A lysine on one of the target's helices stands out at this site, a long, positively charged side chain beside a patch of leucines and isoleucines. The target is a STAS-like domain-containing protein from Aeromonas, possibly just one domain of it, and the binder is a nanobody.

Target sequence: MKKKIAISELIGRNAISMASGNKLYNEMKYLINEDIHLVIDFTGVEYYASPFFNSSFGLLLKDISIERLKSHVTIDAMNDTGRSLLNLVIDNAITFYKNKDTITKIISDHQE

Starting nanobody: EVQLVESGGGLVQAGGSLRLSCVASGITYWIPLMAWYRQPPGNERDWVATIFLSYTKYADSVKGRFTVSRDNAKNTLYLQMNSLEPEDTATYYCWDDDNKIWGQGTLVTVSS

All structures here, and all effects on binding, are computed rather than measured. Numbering runs sequentially along each chain and follows no antibody scheme. That lysine is the target's Lys70, and the nanobody meets the surface around it with its three binding loops, CDR1, CDR2 and CDR3, and some framework residues. Each design is a mutation of the best nanobody so far, which we call the parent.

We begin with F52D in CDR2, where the binder's Phe52 lies against the target's Ile66, Lys70, Ile103 and Ile106. For this variant, we'd expect binding to be weaker than the parent's. No reliable pose emerges, so there are no new contacts to read. Aspartate probably gives up water without compensation among three isoleucines, even with a lysine nearby. Phe52 stays.

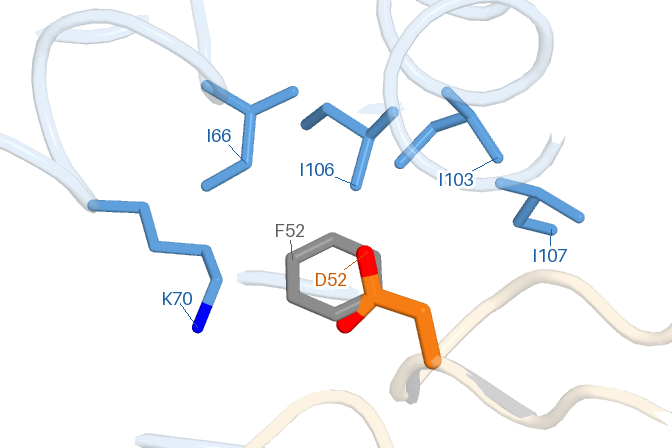
F52D laid onto the parent's pose, with the old side chain gray, the new one orange, and the target's Ile66, Lys70, Ile103, Ile106 and Ile107 blue. Each close-up shows one of several predicted models, with close polar atoms joined by dashes; some don't hold up in repeat predictions, and the text doesn't count them.

W30F changes CDR1. The binder's Trp30 sits in a pocket formed by the target's Phe57, Leu69, Val73, Ile75, Leu86 and Ile90, and hydrogen-bonds to the Val73 backbone. There is reason to expect that W30F makes binding stronger. Phenylalanine loses the hydrogen bond but reaches the same residues, plus Lys70. A smaller, wholly nonpolar ring may fit this pocket more comfortably. This design becomes the parent.

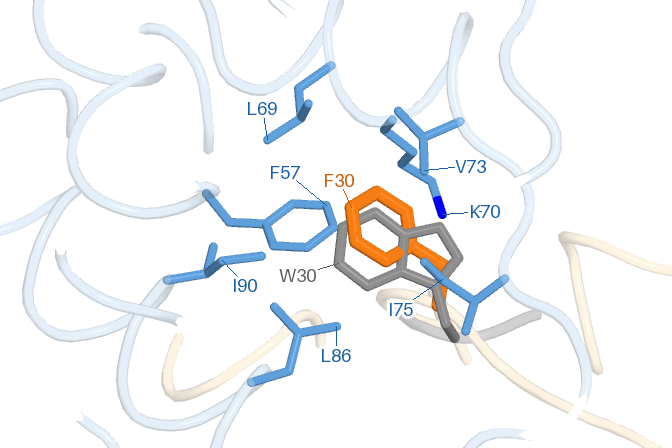
W30F among the target's Phe57, Leu69, Lys70, Val73, Ile75, Leu86 and Ile90.

Y55R replaces a CDR2 tyrosine that rests on the target's Ile94 and Ile103. Predicted binding is about unchanged. Arginine keeps both contacts and adds a salt bridge to Asp91 and a hydrogen bond to Thr95. Such bonds may gain little when water competes for the same groups. The parent keeps Tyr55.

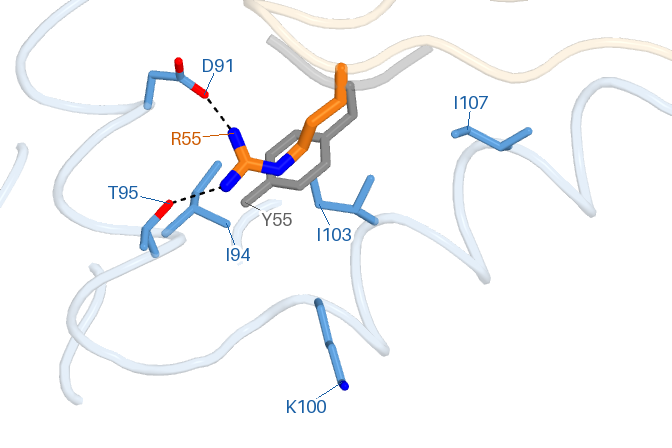
Y55R near the target's Asp91, Ile94, Thr95 and Ile103.

Also in CDR2, L53Y swaps a leucine that touches the target's Asn87, Ile90 and Asp91. With this mutation, the binder is predicted to grip much more tightly than the parent does. Tyrosine retains those contacts, reaches Ile94 and hydrogen-bonds to Asn87. A ring with a polar tip seems well matched to this partly greasy, partly polar helix face. The binder's Tyr29 also gains contacts with the target's Ile75, Ala77 and Met78. The new parent carries W30F and L53Y.

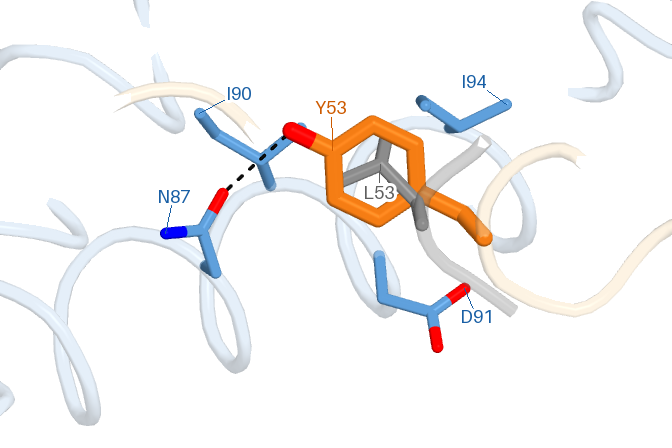
L53Y against the target's Asn87, Ile90, Asp91 and Ile94.

Y55R is tried again on this parent, whose Tyr55 still lies on the target's Ile94 and Ile103. It is predicted to roughly preserve affinity. Arginine covers both isoleucines and now hydrogen-bonds to the Ile94 backbone, with no salt bridge. Its carbon chain plausibly stands in for the ring, whichever partner its tip finds. Tyr55 is retained.

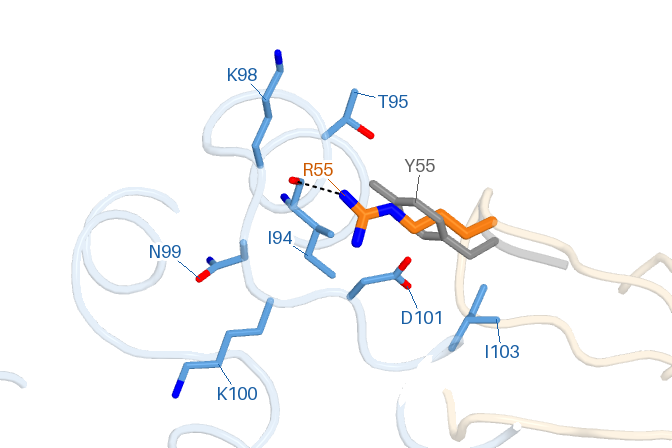
Y55R beside the target's Ile94, Thr95, Lys100 and Ile103.

K57A trims a CDR2 lysine that leans on the target's Ile107 and hydrogen-bonds to Ser108. We'd expect binding on par with the parent's. Alanine only grazes Ile107 and Gln111, while the binder's Phe52 and Tyr55 rearrange their contacts. Either the lysine contributes little or those shifts make up for it. The parent stands.

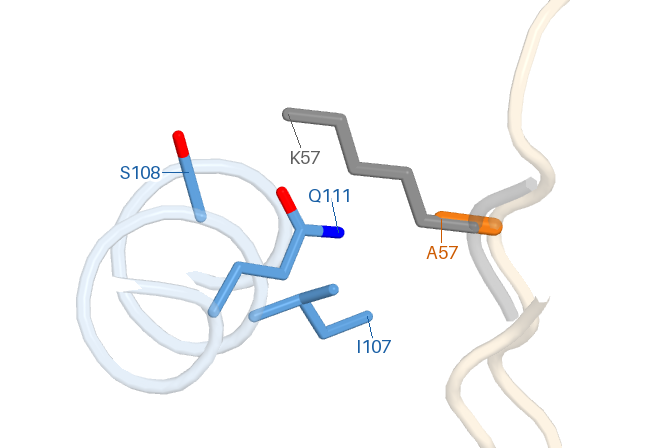
K57A with the target's Ile107, Ser108 and Gln111.

Y53W puts a larger ring in place of the binder's Tyr53, which covers the target's Asn87, Ile90, Asp91 and Ile94 and hydrogen-bonds to Asn87. There is reason to expect much weaker binding. Tryptophan touches the same residues but lacks the hydrogen bond. That loss, or an awkward fit of the extra bulk, may be responsible. Tyr53 stays.

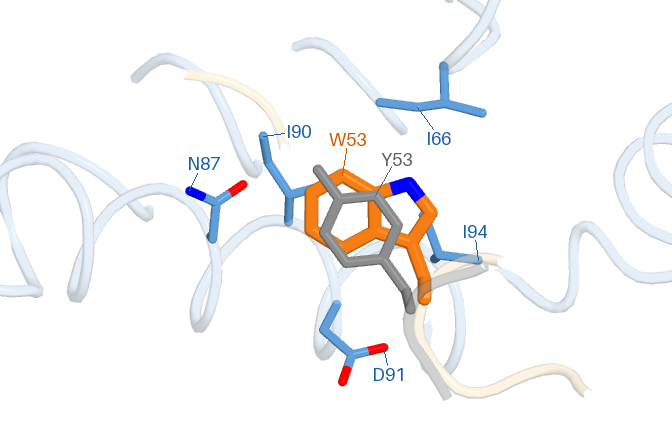
Y53W against the target's Asn87, Ile90, Asp91 and Ile94.

In CDR3, D98N neutralizes the aspartate that forms a salt bridge with the target's Lys70. Modelled binding is sharply reduced. Asparagine hardly reaches Lys70, and CDR1 shifts, with Ile31 moving against the target's Ile66, Leu69 and Lys70 and Tyr29 leaving Ile75, Ala77 and Met78. Since asparagine and aspartate are so similar in shape, the charge is probably what matters. Asp98 is kept.

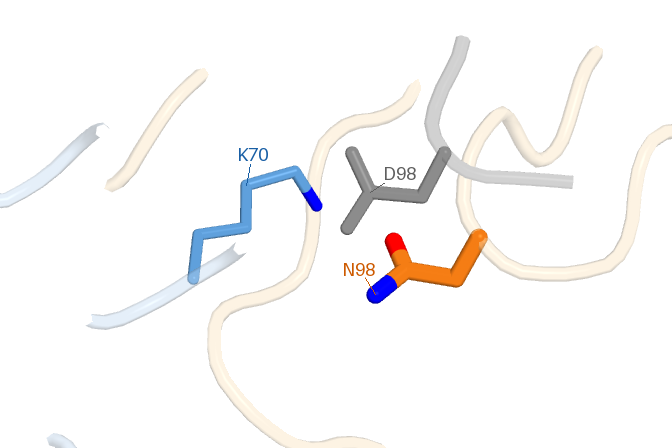
D98N next to the target's Lys70.

F30N places a small amide where the binder's Phe30 contacts the target's Leu69, Lys70, Val73, Ile75, Leu86 and Ile90. The binder is now predicted to grip far more loosely than the parent does. The complex has no dependable pose. Asparagine would presumably leave the pocket partly empty and bury polar atoms among hydrocarbons. Phe30 remains.

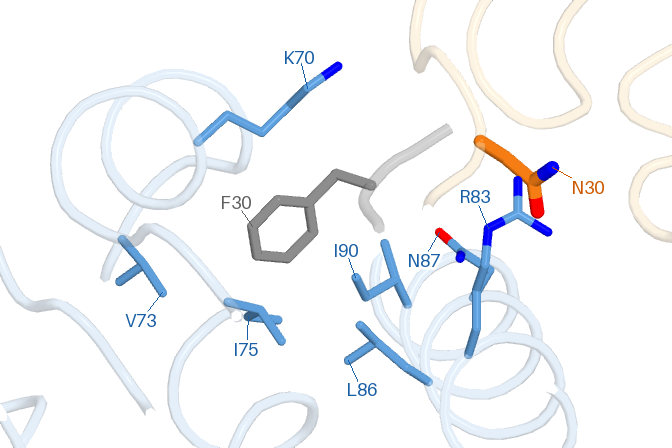
F30N laid onto the parent's pose, among the target's Lys70, Val73, Ile75, Leu86 and Ile90.

L33G removes a CDR1 side chain that touches the target's Ile106, Ile107 and His110. It is predicted to leave affinity about where it is. Glycine loses all three contacts and merely brushes Lys70, while the binder's Phe52 takes over from Tyr55 on the target's Ile94. The leucine apparently adds little overall, and the parent is unchanged.

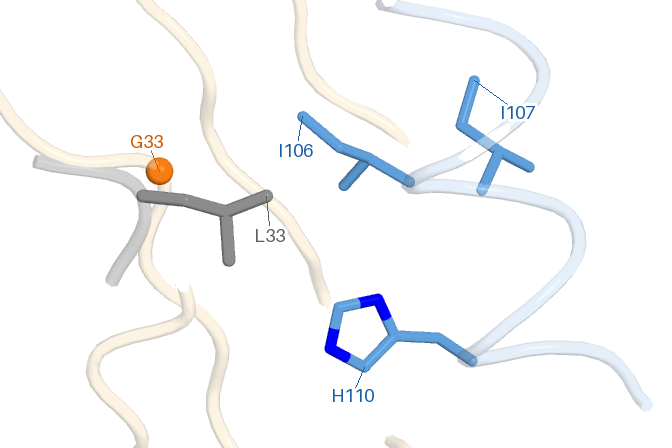
L33G near the target's Ile106, Ile107 and His110.

F30Y adds a hydroxyl to the ring lodged among the target's Leu69, Val73, Ile75, Leu86 and Ile90. We'd expect binding to be far weaker than the parent's. Tyrosine loses the pocket contacts and only skims Asn87, and the binder's Ile31 loses its backbone hydrogen bond to the target's Lys70. Tryptophan fits here, so size alone is an unlikely cause. More probably, the pocket cannot satisfy a hydroxyl at the ring's tip. Phe30 stays.

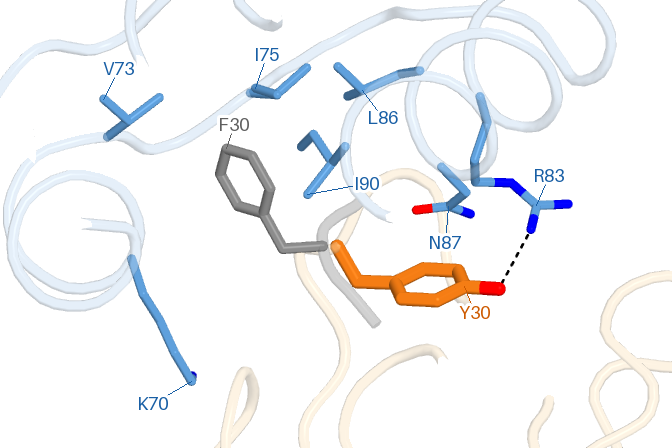
F30Y with the target's Val73, Ile75, Leu86, Asn87 and Ile90.

Y53E brings an acid to the spot where the binder's Tyr53 spans the target's helix from Asn87 to Ile94. There is reason to expect that it weakens binding greatly. Glutamate contacts only Asp91, putting two negative charges close together. Repulsion likely compounds the lost packing and hydrogen bond. The mutation is dropped.

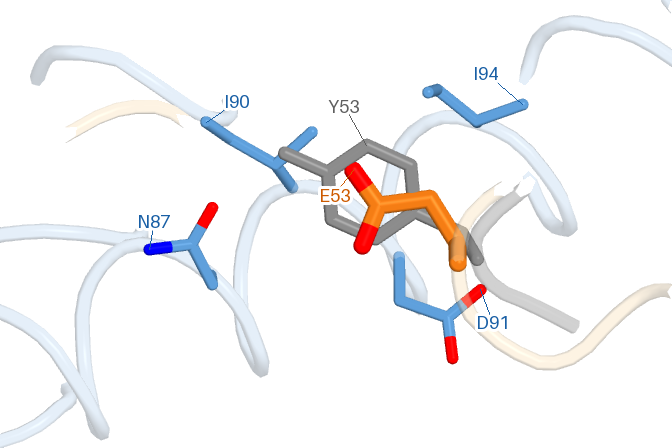
Y53E beside the target's Asn87, Ile90, Asp91 and Ile94.

Y29M alters CDR1, where Tyr29 lies on the target's Ile75, Asp76 and Met78, hydrogen-bonds to the Ala77 backbone, and bonds to Asn87 through its own backbone. Predicted binding is greatly reduced. Methionine makes only glancing contact with Arg83 and Asn87. The loss of even the backbone bond suggests that this part of the loop sits differently. Tyr29 is kept.

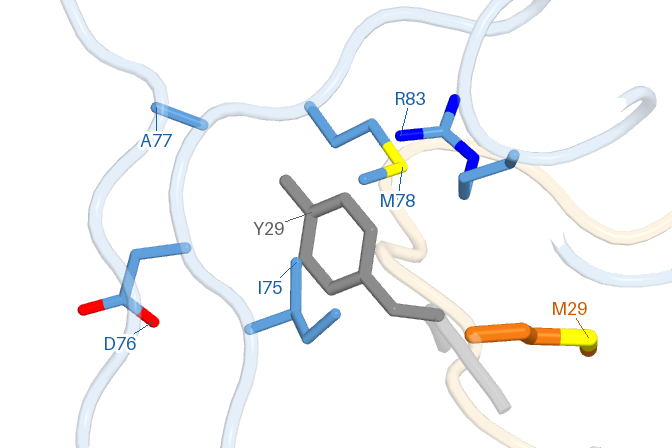
Y29M near the target's Ile75, Asp76, Ala77, Met78 and Arg83.

S54L replaces a CDR2 serine that hydrogen-bonds to the target's Asp91 through both side chain and backbone. The expected grip is much looser than the parent's. Leucine presses against Asp91 and makes neither bond. It probably screens the carboxylate from water while offering no partner in return. Ser54 stays.

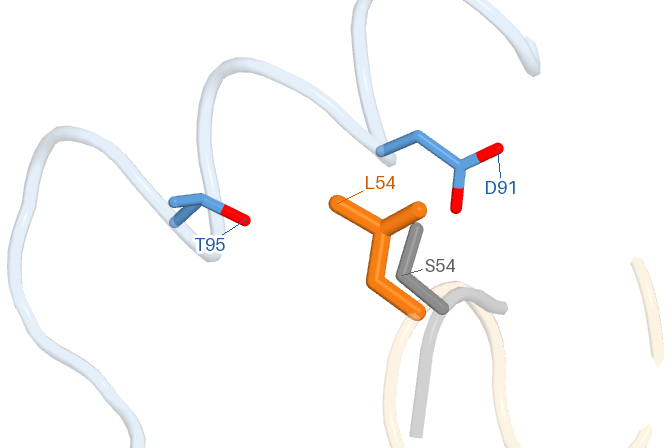
S54L with the target's Asp91 and Thr95.

Y53Q offers a neutral amide in place of the ring that bonds to the target's Asn87 and covers Ile90, Asp91 and Ile94. It is predicted to reduce affinity substantially. Glutamine hydrogen-bonds to Asp91 and to both the side chain and backbone of Asn87, but packs only against Ile90, and the binder's Tyr29 and Ile31 shift. Extra hydrogen bonds apparently cannot replace the ring's broad contact. The parent keeps its tyrosine.

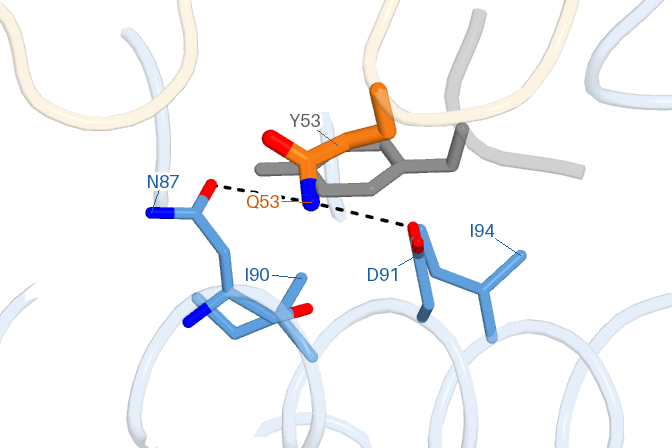
Y53Q among the target's Asn87, Ile90, Asp91 and Ile94.

Y53H tries a smaller ring where the binder's Tyr53 meets the target's Asn87, Ile90, Asp91 and Ile94. We'd expect binding to be much weaker than the parent's. Histidine keeps the last three contacts but loses Asn87 altogether. Taken together, the variants at this position suggest a need for both ring packing and a hydrogen bond to Asn87, which only tyrosine supplies. Tyr53 remains.

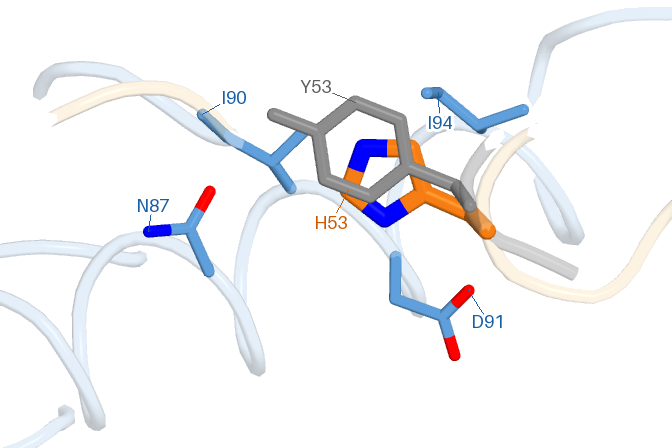
Y53H against the target's Asn87, Ile90, Asp91 and Ile94.

I31W enlarges a CDR1 residue that touches the target's Asn87 and uses its backbone to hydrogen-bond to Lys70 and Asn87. There is reason to expect a large loss of binding. Tryptophan contacts Ile66, Leu69, Lys70 and Ile90 and bonds to the Val73 backbone, but both original hydrogen bonds vanish, and the binder's Tyr29 is displaced. The big ring seems to intrude on the pocket used by Phe30 and upset the loop. Ile31 stays.

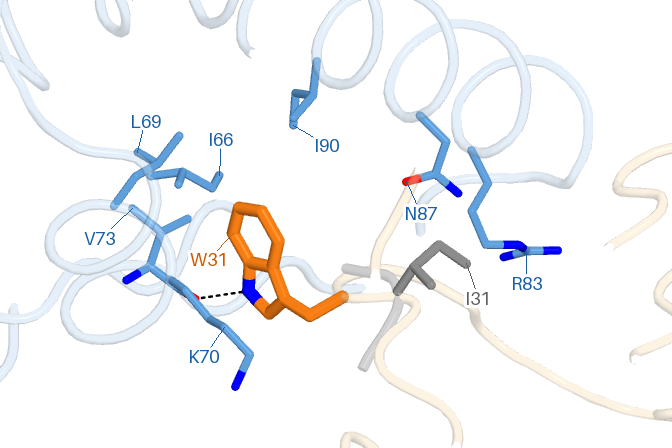
I31W among the target's Ile66, Leu69, Lys70, Val73, Asn87 and Ile90.

Y29Q exchanges the tyrosine that contacts the target's Ile75, Asp76, Ala77 and Met78 and makes a backbone bond to Asn87. Predicted binding is essentially unchanged. Glutamine holds on to just Ile75 and the Asn87 bond. Methionine keeps neither, so these may matter more than the ring, though the contacts don't reveal why the two side chains settle differently. The parent keeps Tyr29.

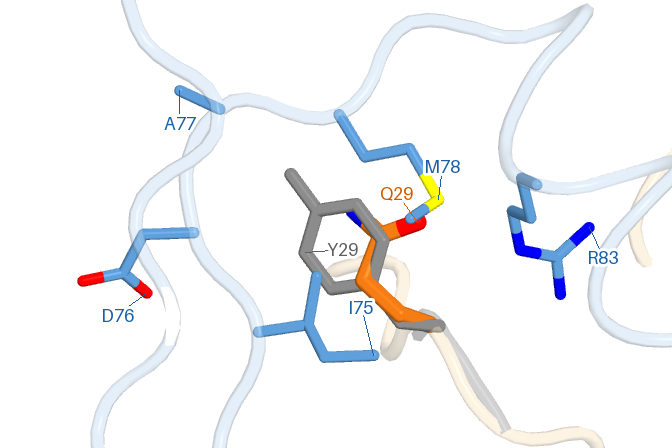
Y29Q near the target's Ile75, Asp76, Ala77, Met78 and Arg83.

L33T puts a short polar side chain where the binder's Leu33 meets the target's Ile106, Ile107 and His110. The binder is predicted to grip more tightly than the parent does. Threonine itself scarcely touches Lys70 and Ile106. The binder's Phe52 gains the target's Ile94 and Ile106, and Tyr55 bonds to Thr95, while a few other contacts go. A smaller neighbor may let Phe52 settle, but K57A brings the same gains without predicted benefit, so the contacts don't fully explain this result. The mutation is carried forward.

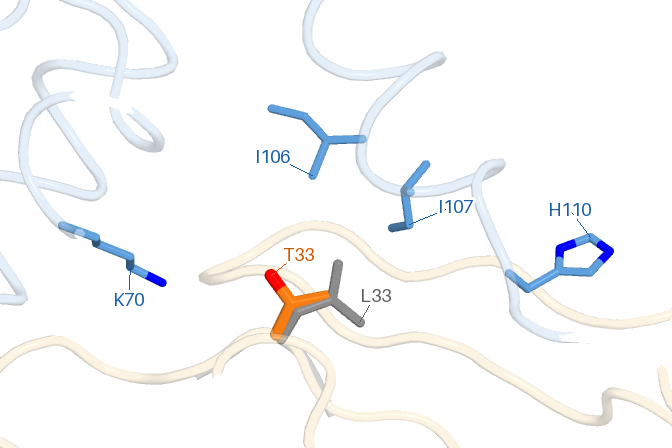
L33T with the target's Lys70, Ile106, Ile107 and His110.

The best design overall combines W30F, L33T and L53Y. It has a confidently modelled interface and is predicted to bind far more strongly than the starting nanobody.

Final nanobody: EVQLVESGGGLVQAGGSLRLSCVASGITYFIPTMAWYRQPPGNERDWVATIFYSYTKYADSVKGRFTVSRDNAKNTLYLQMNSLEPEDTATYYCWDDDNKIWGQGTLVTVSS

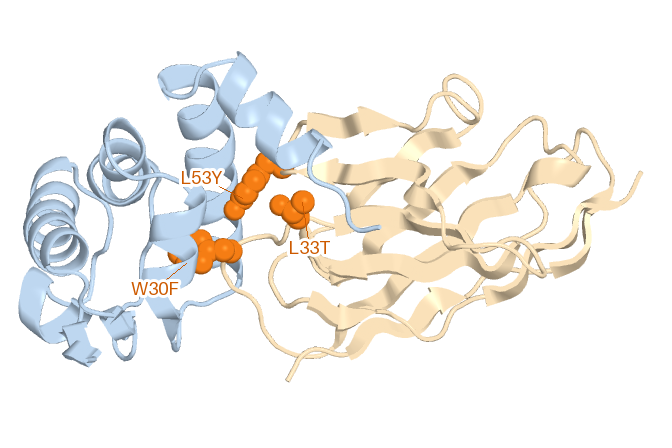
The whole final complex, with the target pale blue, the binder pale orange and the side chains that differ from the start as orange spheres.

The predictions favor a binder that fills two sites with well-matched rings. Binder position 30 prefers phenylalanine for the nonpolar pocket around the target's Leu69, Val73, Ile75, Leu86 and Ile90. Position 53 prefers tyrosine, which covers the target's Ile90 and Ile94 while bonding to Asn87. Around these, they favor keeping the binder's Phe52 against the target's isoleucines, Ser54 as a small hydrogen-bond donor to Asp91, Asp98 as the counter-charge to Lys70, and Ile31 with its backbone bonds intact.

There is more freedom elsewhere on the binder. Position 33 does best with threonine, 29 accepts tyrosine or glutamine, 55 tyrosine or arginine, and 57 lysine or alanine. The predictions advise against asparagine or tyrosine at 30, acids at 52 or 53, a neutral amide at 98, methionine at 29 and added bulk at 31 or 54. At 53, they disfavor side chains that offer only the packing or only the hydrogen bonding.